# Replacements in a minibinder against a Jeotgalibacillus phosphoesterase

Target, a phosphoesterase from Jeotgalibacillus: MKLLVVSDNHGDSAILAEVTERWRDHVDYMFHAGDSELPYESDVMNPFVKVRGNCDFDSAYPEDELVDCDGTKVFITHGHLYGIKSSLDRISYKGDELQADVIIFGHSHQLGAEMTDGRLFLNPGSIRLPRDRNEPTYAIVDLHERQVDIDFYTDKHEKLLSWNKAFNE

Starting binder: SRAEIFQRYKDLVFEVEDSIDAKDYAAALATLEEMRAGLTPEVRAILESDSNGAAIVDLQARRARRMERILRQ

Modelled complex:
């Protein structure tokens, strides 16, 4: 099962259209972790399961979403309501409460992946302006029966880095 | 230098984001106005020669208008 994950495009609709064009026929689910700064009802945002970031002022955006992706529970939020710039403790507690298998967030503009106690924590980075690197990014997540593979792509659609973790064997 | 200008404006745009996160829209606008005052044609040309710098220039203008609309209420 494949997920496309993007965040923090901050009004850049063209890059979202490019990502959708390249990947819509190759992934099972598309997620946007907030700070789109685009209308909720915009055509470019329609393909995404999407949430409100701290820079989004359209009240139609939900703060959180919990999606059942063929038995995998995916929790998505922007992260600003959970203080993710300080620690992952509050968002991890929410994942325990919801029994989420995957937690997707953004907000920090810093890509990352972590597997803790069988739960994946993923930030795809910013597709417009990364905080700690020069390359804007998005993520492709491949969930296998025994392994998670994540490829981070640049805004030029080039693979930047890969991350993988085996589930418990 | 060119690198110093880029880093300064990148730091300022993230300071704006931190102010918005704290819901301090007046502080966000003050930082955006500081950025605007420094965007001479020479500084703008330096920033806009790079895609990250062009993003910073665009974000300054768009966010300043939005903060003004919010604060008008």
């Amino acid at each position: 099962m494949k997920l496309l994950v993007v965040s923090d495009n901050h009004g850049d609709s063209a890059i979202l259209a490019e990502v959708t064009e390249r990947w819509r026929d190759h992934v099972d689910y598309m997620f946007h972790a907030g700070d789109s700064e685009l209308p909720y009802e915009s055509d470019v945002m329609n393909p995404f399961v999407k949430v409100r970031g701290n820079c989004d002022f359209d009240s139609a955006y939900p703060e959180d979403e919990l999606v059942d992706c063929d038995g995998t529970k995916v929790f998505i939020t922007h992260g600003h309501l959970y203080g993710i710039k300080s620690s992952l403790d509050r968002i991890s507690y929410k994942g325990d409460e919801l029994q989420a298998d995957v937690i997707i967030f953004g907000h920090s503009h810093q890509l990352g992946a972590e597997m803790t106690d069988g739960r994946l924590f993923l930030n795809p980075g910013s597709i417009r302006l990364p905080r700690d690197r020069n390359e804007p990014t998005y993520a492709i997540v491949d969930l296998h029966e025994r392994q998670v593979d994540i490829d981070f792509y640049t805004d030029k659609h080039e693979k930047l880095l890969s991350w993988n973790k085996a589930f418990n064997e | 230098s060119r690198a110093e200008i880029f880093q300064r404006y990148k730091d300022l745009v993230f300071e704006v984001e931190d102010s918005i996160d704290a819901k301090d829209y007046a502080a966000a606008l003050a930082t955006l106005e500081e950025m605007r005052a420094g965007l001479t044609p020479e500084v703008r040309a330096i920033l806009e020669s790079d895609s990250n710098g062009a993003a910073i220039v665009d974000l300054q203008a768009r966010r300043a208008r939005r903060m003004e609309r919010i604060l008008r209420q």

All structures and changes in binding described here were computed, not measured.

## Leu59His

Leu59His, in the binder's fourth helix, was predicted to destabilize the complex. Leucine had only grazed the target, whereas histidine formed hydrogen bonds to target Glu37 and the His10 backbone. However, binder Asp58 lost its salt bridge to target Arg128, suggesting that the new bonds came at a neighbor's expense. The starting binder remained the working design.

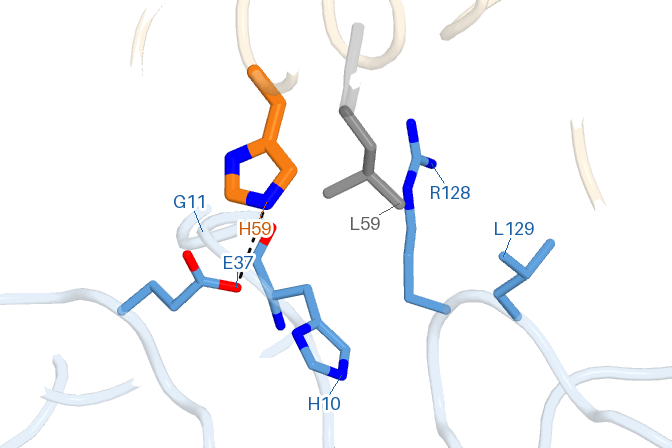
Leu59His, with the old side chain gray, the new one orange, and target His10, Gly11, Glu37, Arg128 and Leu129 blue. The close-ups each come from a single predicted structure, whose polar contacts are dashed; the text goes by what most predictions agree on, which may be fewer bonds.

## Lys10Arg/Phe14His

This pair in the first helix was predicted to be severely damaging. Lys10 had hydrogen-bonded to the target backbone at Pro130 and Arg133, while Phe14 lay against target His109, Leu129 and Arg131. The candidate could not be placed reliably on the target. A smaller, more polar ring may have weakened the packing, but neither replacement was tested alone.

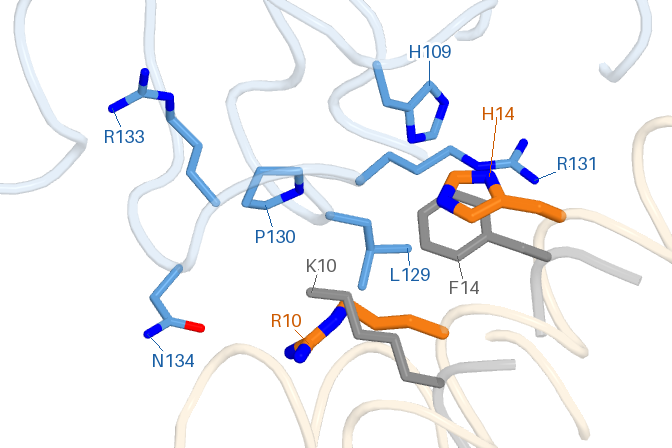
Lys10Arg/Phe14His, with target His109, Leu129, Pro130, Arg131 and Arg133.

## Ala55Glu

In the fourth helix, Ala55Glu was predicted to be damaging. Glutamate kept alanine's contact with target Arg128 and added a salt bridge to it, but also approached the negatively charged target Asp12. That repulsion, along with lost packing between binder Phe14 and target Leu129, may have outweighed the gain.

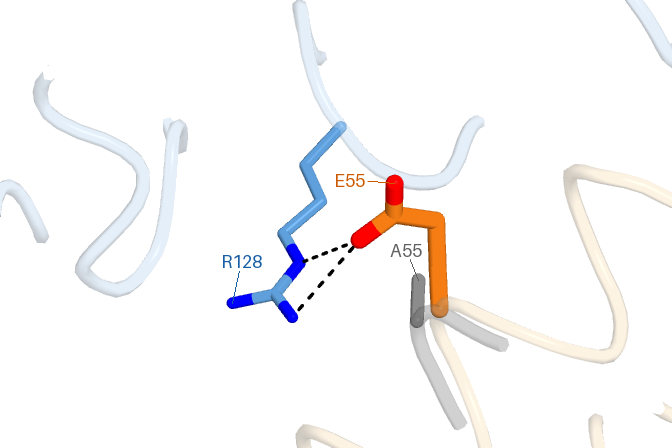
Ala55Glu beside target Arg128.

## Val13Trp/Asn52Arg

Together, Val13Trp/Asn52Arg were predicted to stabilize the complex, and this candidate became the working design. In the first helix, valine had scarcely reached target Leu129, while the broad tryptophan ring rested against both Leu129 and His109. In the fourth, arginine preserved asparagine's hydrogen bond to the target Asn134 backbone, met Pro136 and formed a salt bridge with Asp155. Fuller packing, charge pairing or both could have been responsible.

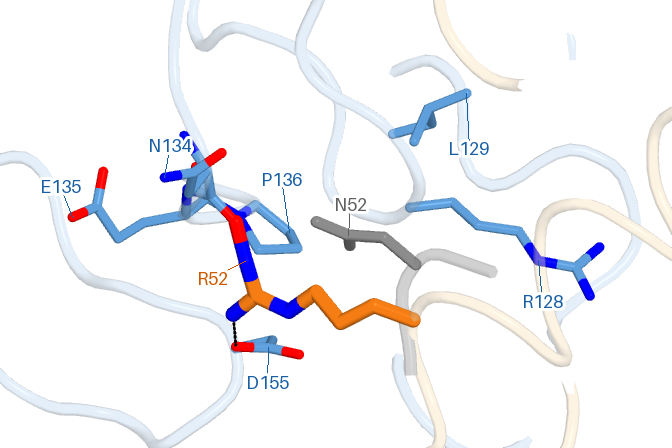
Asn52Arg, with target Leu129, Asn134, Pro136 and Asp155.

## Leu59Gln

The prediction for Leu59Gln was destabilizing. In the working design, leucine now sat against target His10, Arg128 and Leu129. Glutamine made only glancing contacts, and the salt bridge from binder Asp58 to target Arg128 disappeared. This patch appeared to suit a hydrophobic side chain better than a polar amide.

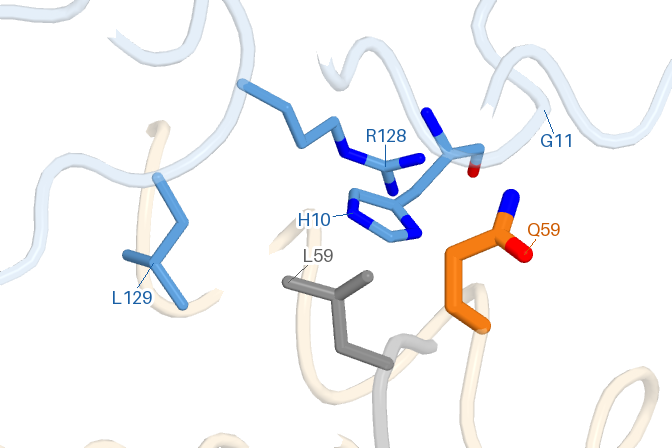
Leu59Gln among target His10, Gly11, Arg128 and Leu129.

## Asp50Ser

The loop replacement Asp50Ser was predicted to be advantageous and was carried forward. Neither aspartate nor serine touched the target consistently. Binder Trp13 gained packing against target His10, so the effect may have been indirect, but the contacts offered no clear explanation.

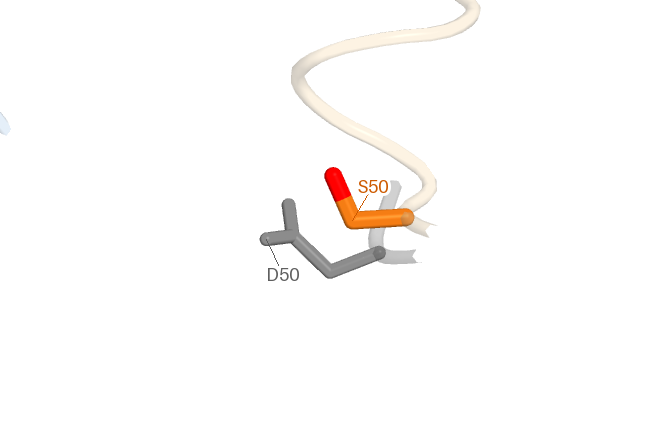
Asp50Ser, with no target residue near enough to draw.

## Leu59Gln again

With Ser50 in place, Leu59Gln was predicted to be strongly damaging. Leucine's packing again gave way to faint contacts, this time with target His10 and Glu37. Binder Arg62 also lost its packing and backbone hydrogen bond at target His10, suggesting that leucine helped seat this part of the fourth helix.

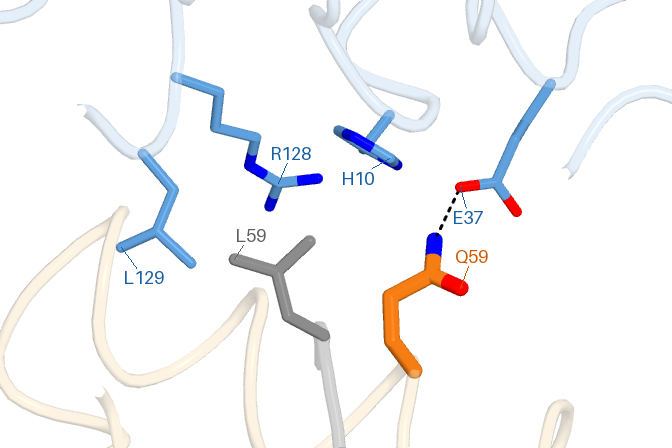
Leu59Gln, with target His10, Glu37, Arg128 and Leu129.

## Trp13His

Trp13His was predicted to destabilize the complex greatly. Tryptophan had spanned target His10, His109 and Leu129, whereas histidine reached only Leu129. Binder Asp21 also lost its salt bridge to target Lys85. An aromatic ring alone was apparently insufficient here, and tryptophan's larger nonpolar surface probably mattered.

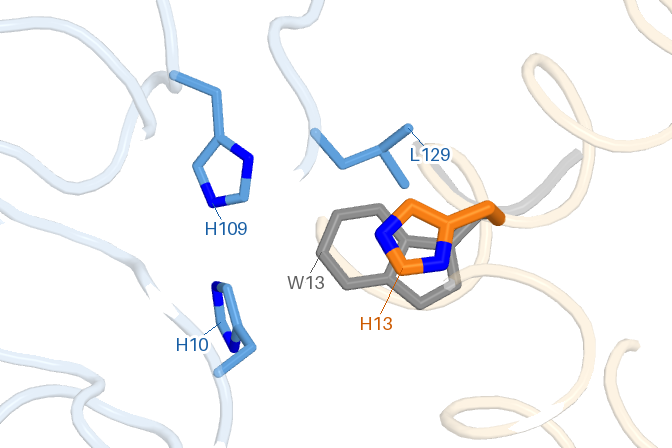
Trp13His beside target His10, His109 and Leu129.

## Asp21Glu

In the first helix, Asp21Glu was predicted to be tolerated, with essentially no change. Both acids formed a salt bridge with target Lys85 and a hydrogen bond with target His107, so the site seemed able to accommodate the extra methylene group. The working design kept Asp21.

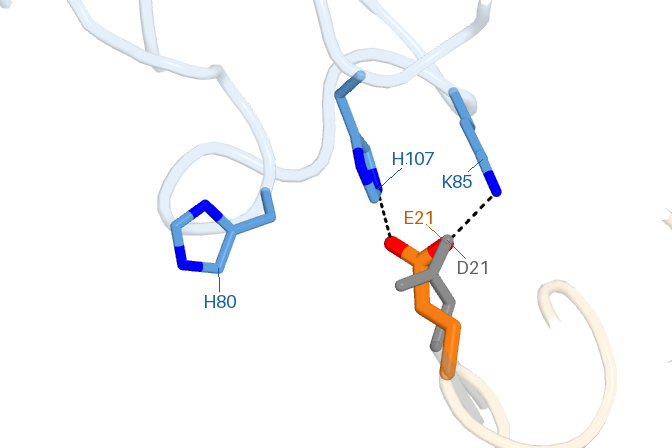
Asp21Glu, with target His80, Lys85 and His107.

## Asp18Trp/Asp21Trp

A large destabilization was predicted for Asp18Trp/Asp21Trp. Binder Asp18 had paired with target Lys85 and Arg131, and binder Asp21 with target Lys85 and His107. No dependable arrangement of the complex emerged, leaving the new contacts unknown. Lost negative charge and added bulk were both plausible causes.

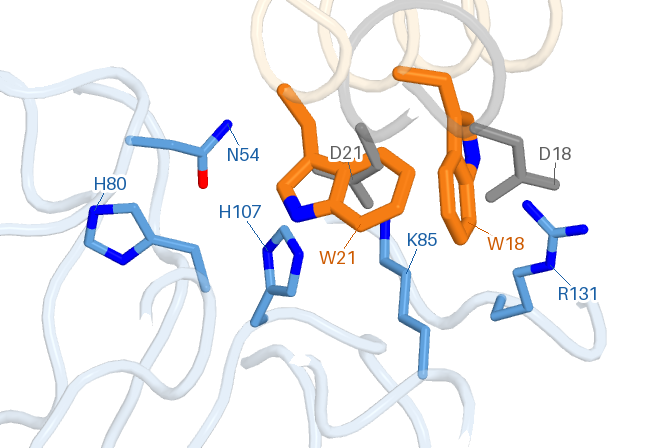
Asp18Trp/Asp21Trp, with target Lys85, His107 and Arg131.

## Arg66Leu

Arg66Leu, in the fourth helix, left predicted binding about the same. Leucine gave up arginine's contacts with target Asn54, including a backbone hydrogen bond, but still lay against target Cys55 and Phe57. Nonpolar packing therefore seemed more important here than charge. Arg66 stayed in the working design.

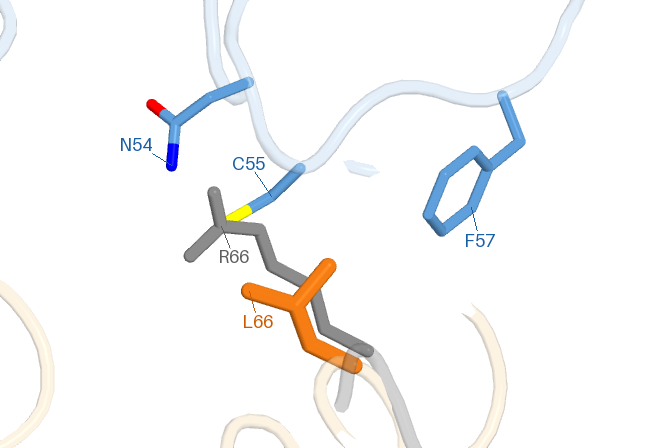
Arg66Leu beside target Asn54, Cys55 and Phe57.

## Arg62Lys/Arg66Gln

This candidate was predicted to be damaging. Lys62 preserved the salt bridge to target Glu37 but lacked arginine's packing and backbone hydrogen bond at target His10. Gln66 kept contact with target Phe57 and hydrogen-bonded to Glu37, while losing Asn54 and Cys55. Polar bonds to Glu37 apparently did not make up for these losses, although the two replacements' effects could not be separated.

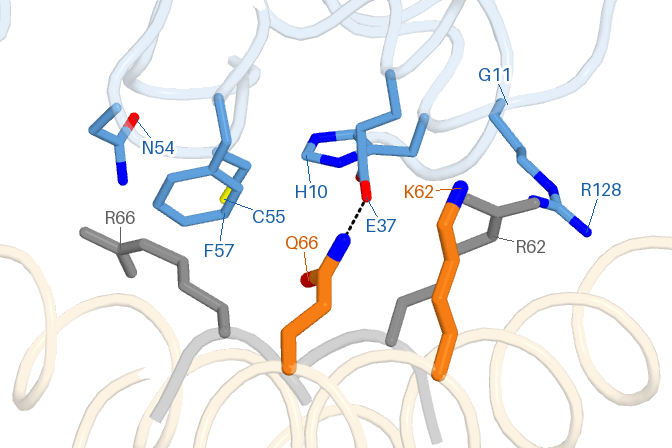
Arg62Lys/Arg66Gln, with target His10, Glu37, Asn54, Cys55 and Phe57.

## Arg63Leu

Arg63Leu was predicted to stabilize the complex and joined the working design. By this stage the arginine only brushed target Cys55, and leucine made no lasting target contact, so direct contacts did not explain the gain. Removing a charge from this arginine-rich stretch may have steadied the fourth helix.

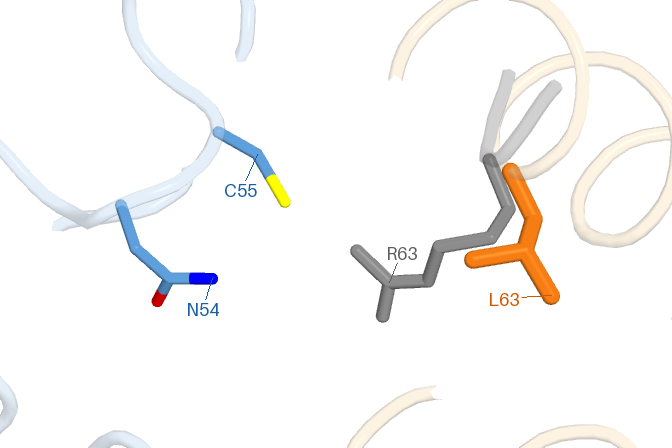
Arg63Leu, with target Asn54 and Cys55.

## Ala55Gln/Leu59Trp

The combination Ala55Gln/Leu59Trp was predicted to be highly damaging. Gln55 engaged target Arg128 more closely than alanine had and hydrogen-bonded to target Asp12. Trp59 formed a hydrogen bond to target Glu37 but lost leucine's packing against His10, Arg128 and Leu129. On the first helix, binder Asp18 lost its salt bridge to target Arg131, suggesting that the added bulk shifted the binder.

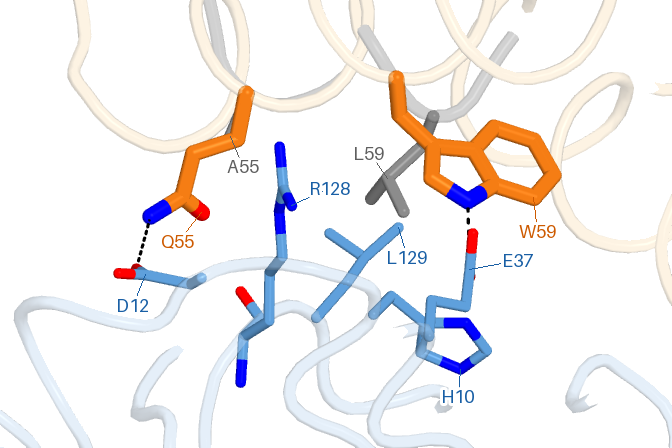
Ala55Gln/Leu59Trp among target His10, Asp12, Glu37, Arg128 and Leu129.

## Asp18Trp

On its own, Asp18Trp was predicted to destabilize the complex severely. Tryptophan leaned against target Lys85 but could not reproduce aspartate's salt bridges to Lys85 and Arg131. Because binder Asp21 was unchanged, this candidate pointed specifically to the value of an acid at position 18.

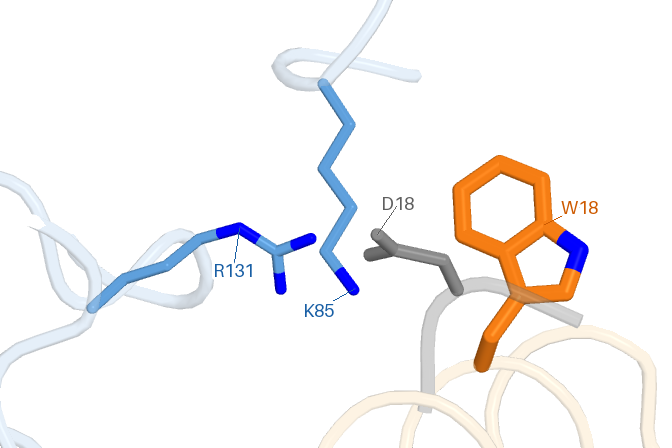
Asp18Trp beside target Lys85 and Arg131.

## Ala55Ser/Arg66Lys

Ala55Ser/Arg66Lys was predicted to be very damaging. Serine made firmer contact with target Arg128, while lysine kept target Phe57, lost Cys55 and gained a salt bridge to Glu37. Farther away, binder Lys10 lost its contacts with target Leu129 and the Arg133 backbone. A wider rearrangement may have been responsible, since the local changes hardly explained so large an effect.

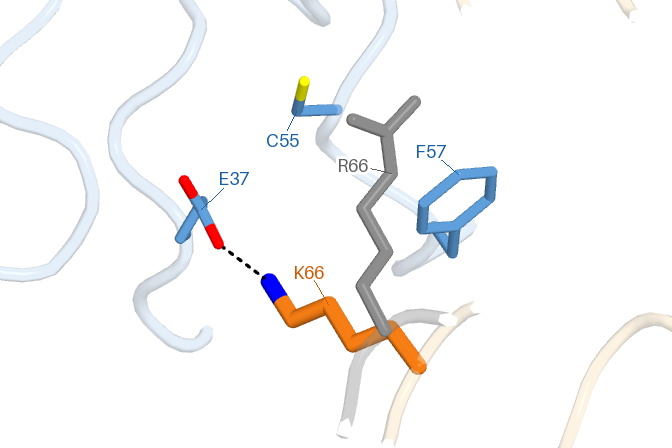
Arg66Lys, with the old binder overlaid on the new pose, beside target Glu37, Cys55 and Phe57.

## The final design and what the target wants

The best design carried Val13Trp/Asp50Ser/Asn52Arg/Arg63Leu and was predicted to form a far more stable complex than the starting binder.

Final binder: SRAEIFQRYKDLWFEVEDSIDAKDYAAALATLEEMRAGLTPEVRAILESSSRGAAIVDLQARLARRMERILRQ

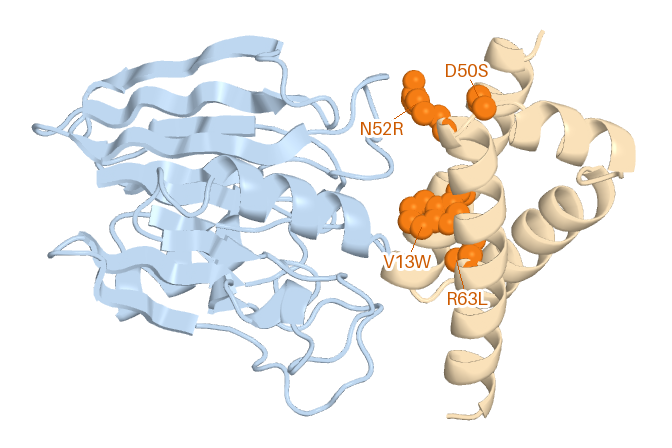
The whole final complex, with the target pale blue, the binder pale orange and side chains that differ from the start as orange spheres.

On the binder's first helix, the predictions favored large aromatic side chains, Trp13 and Phe14, against target His109 and Leu129, with binder Lys10 reaching the target backbone. Positions 10 and 14 were only tested together. Acids suited the basic patch of target Lys85 and Arg131: aspartate at binder position 18, and either aspartate or glutamate at 21.

On the fourth helix, they favored leucine at 59, flanked by Asp58 pairing with target Arg128 and Arg62 engaging target His10 and Glu37. Binder position 66 accepted arginine or leucine, both able to cover target Cys55 and Phe57. Binder Arg52 lay against target Asn134, though its own contribution was never isolated, and no candidate that replaced Ala55 improved on it. Away from direct contact, Ser50 and Leu63 were preferred to the charged originals.

The predictions argued against shrinking Trp13, trading Asp18 for a bulky neutral residue, or putting polar side chains at 59. New hydrogen bonds and salt bridges were often a poor exchange when existing packing was lost.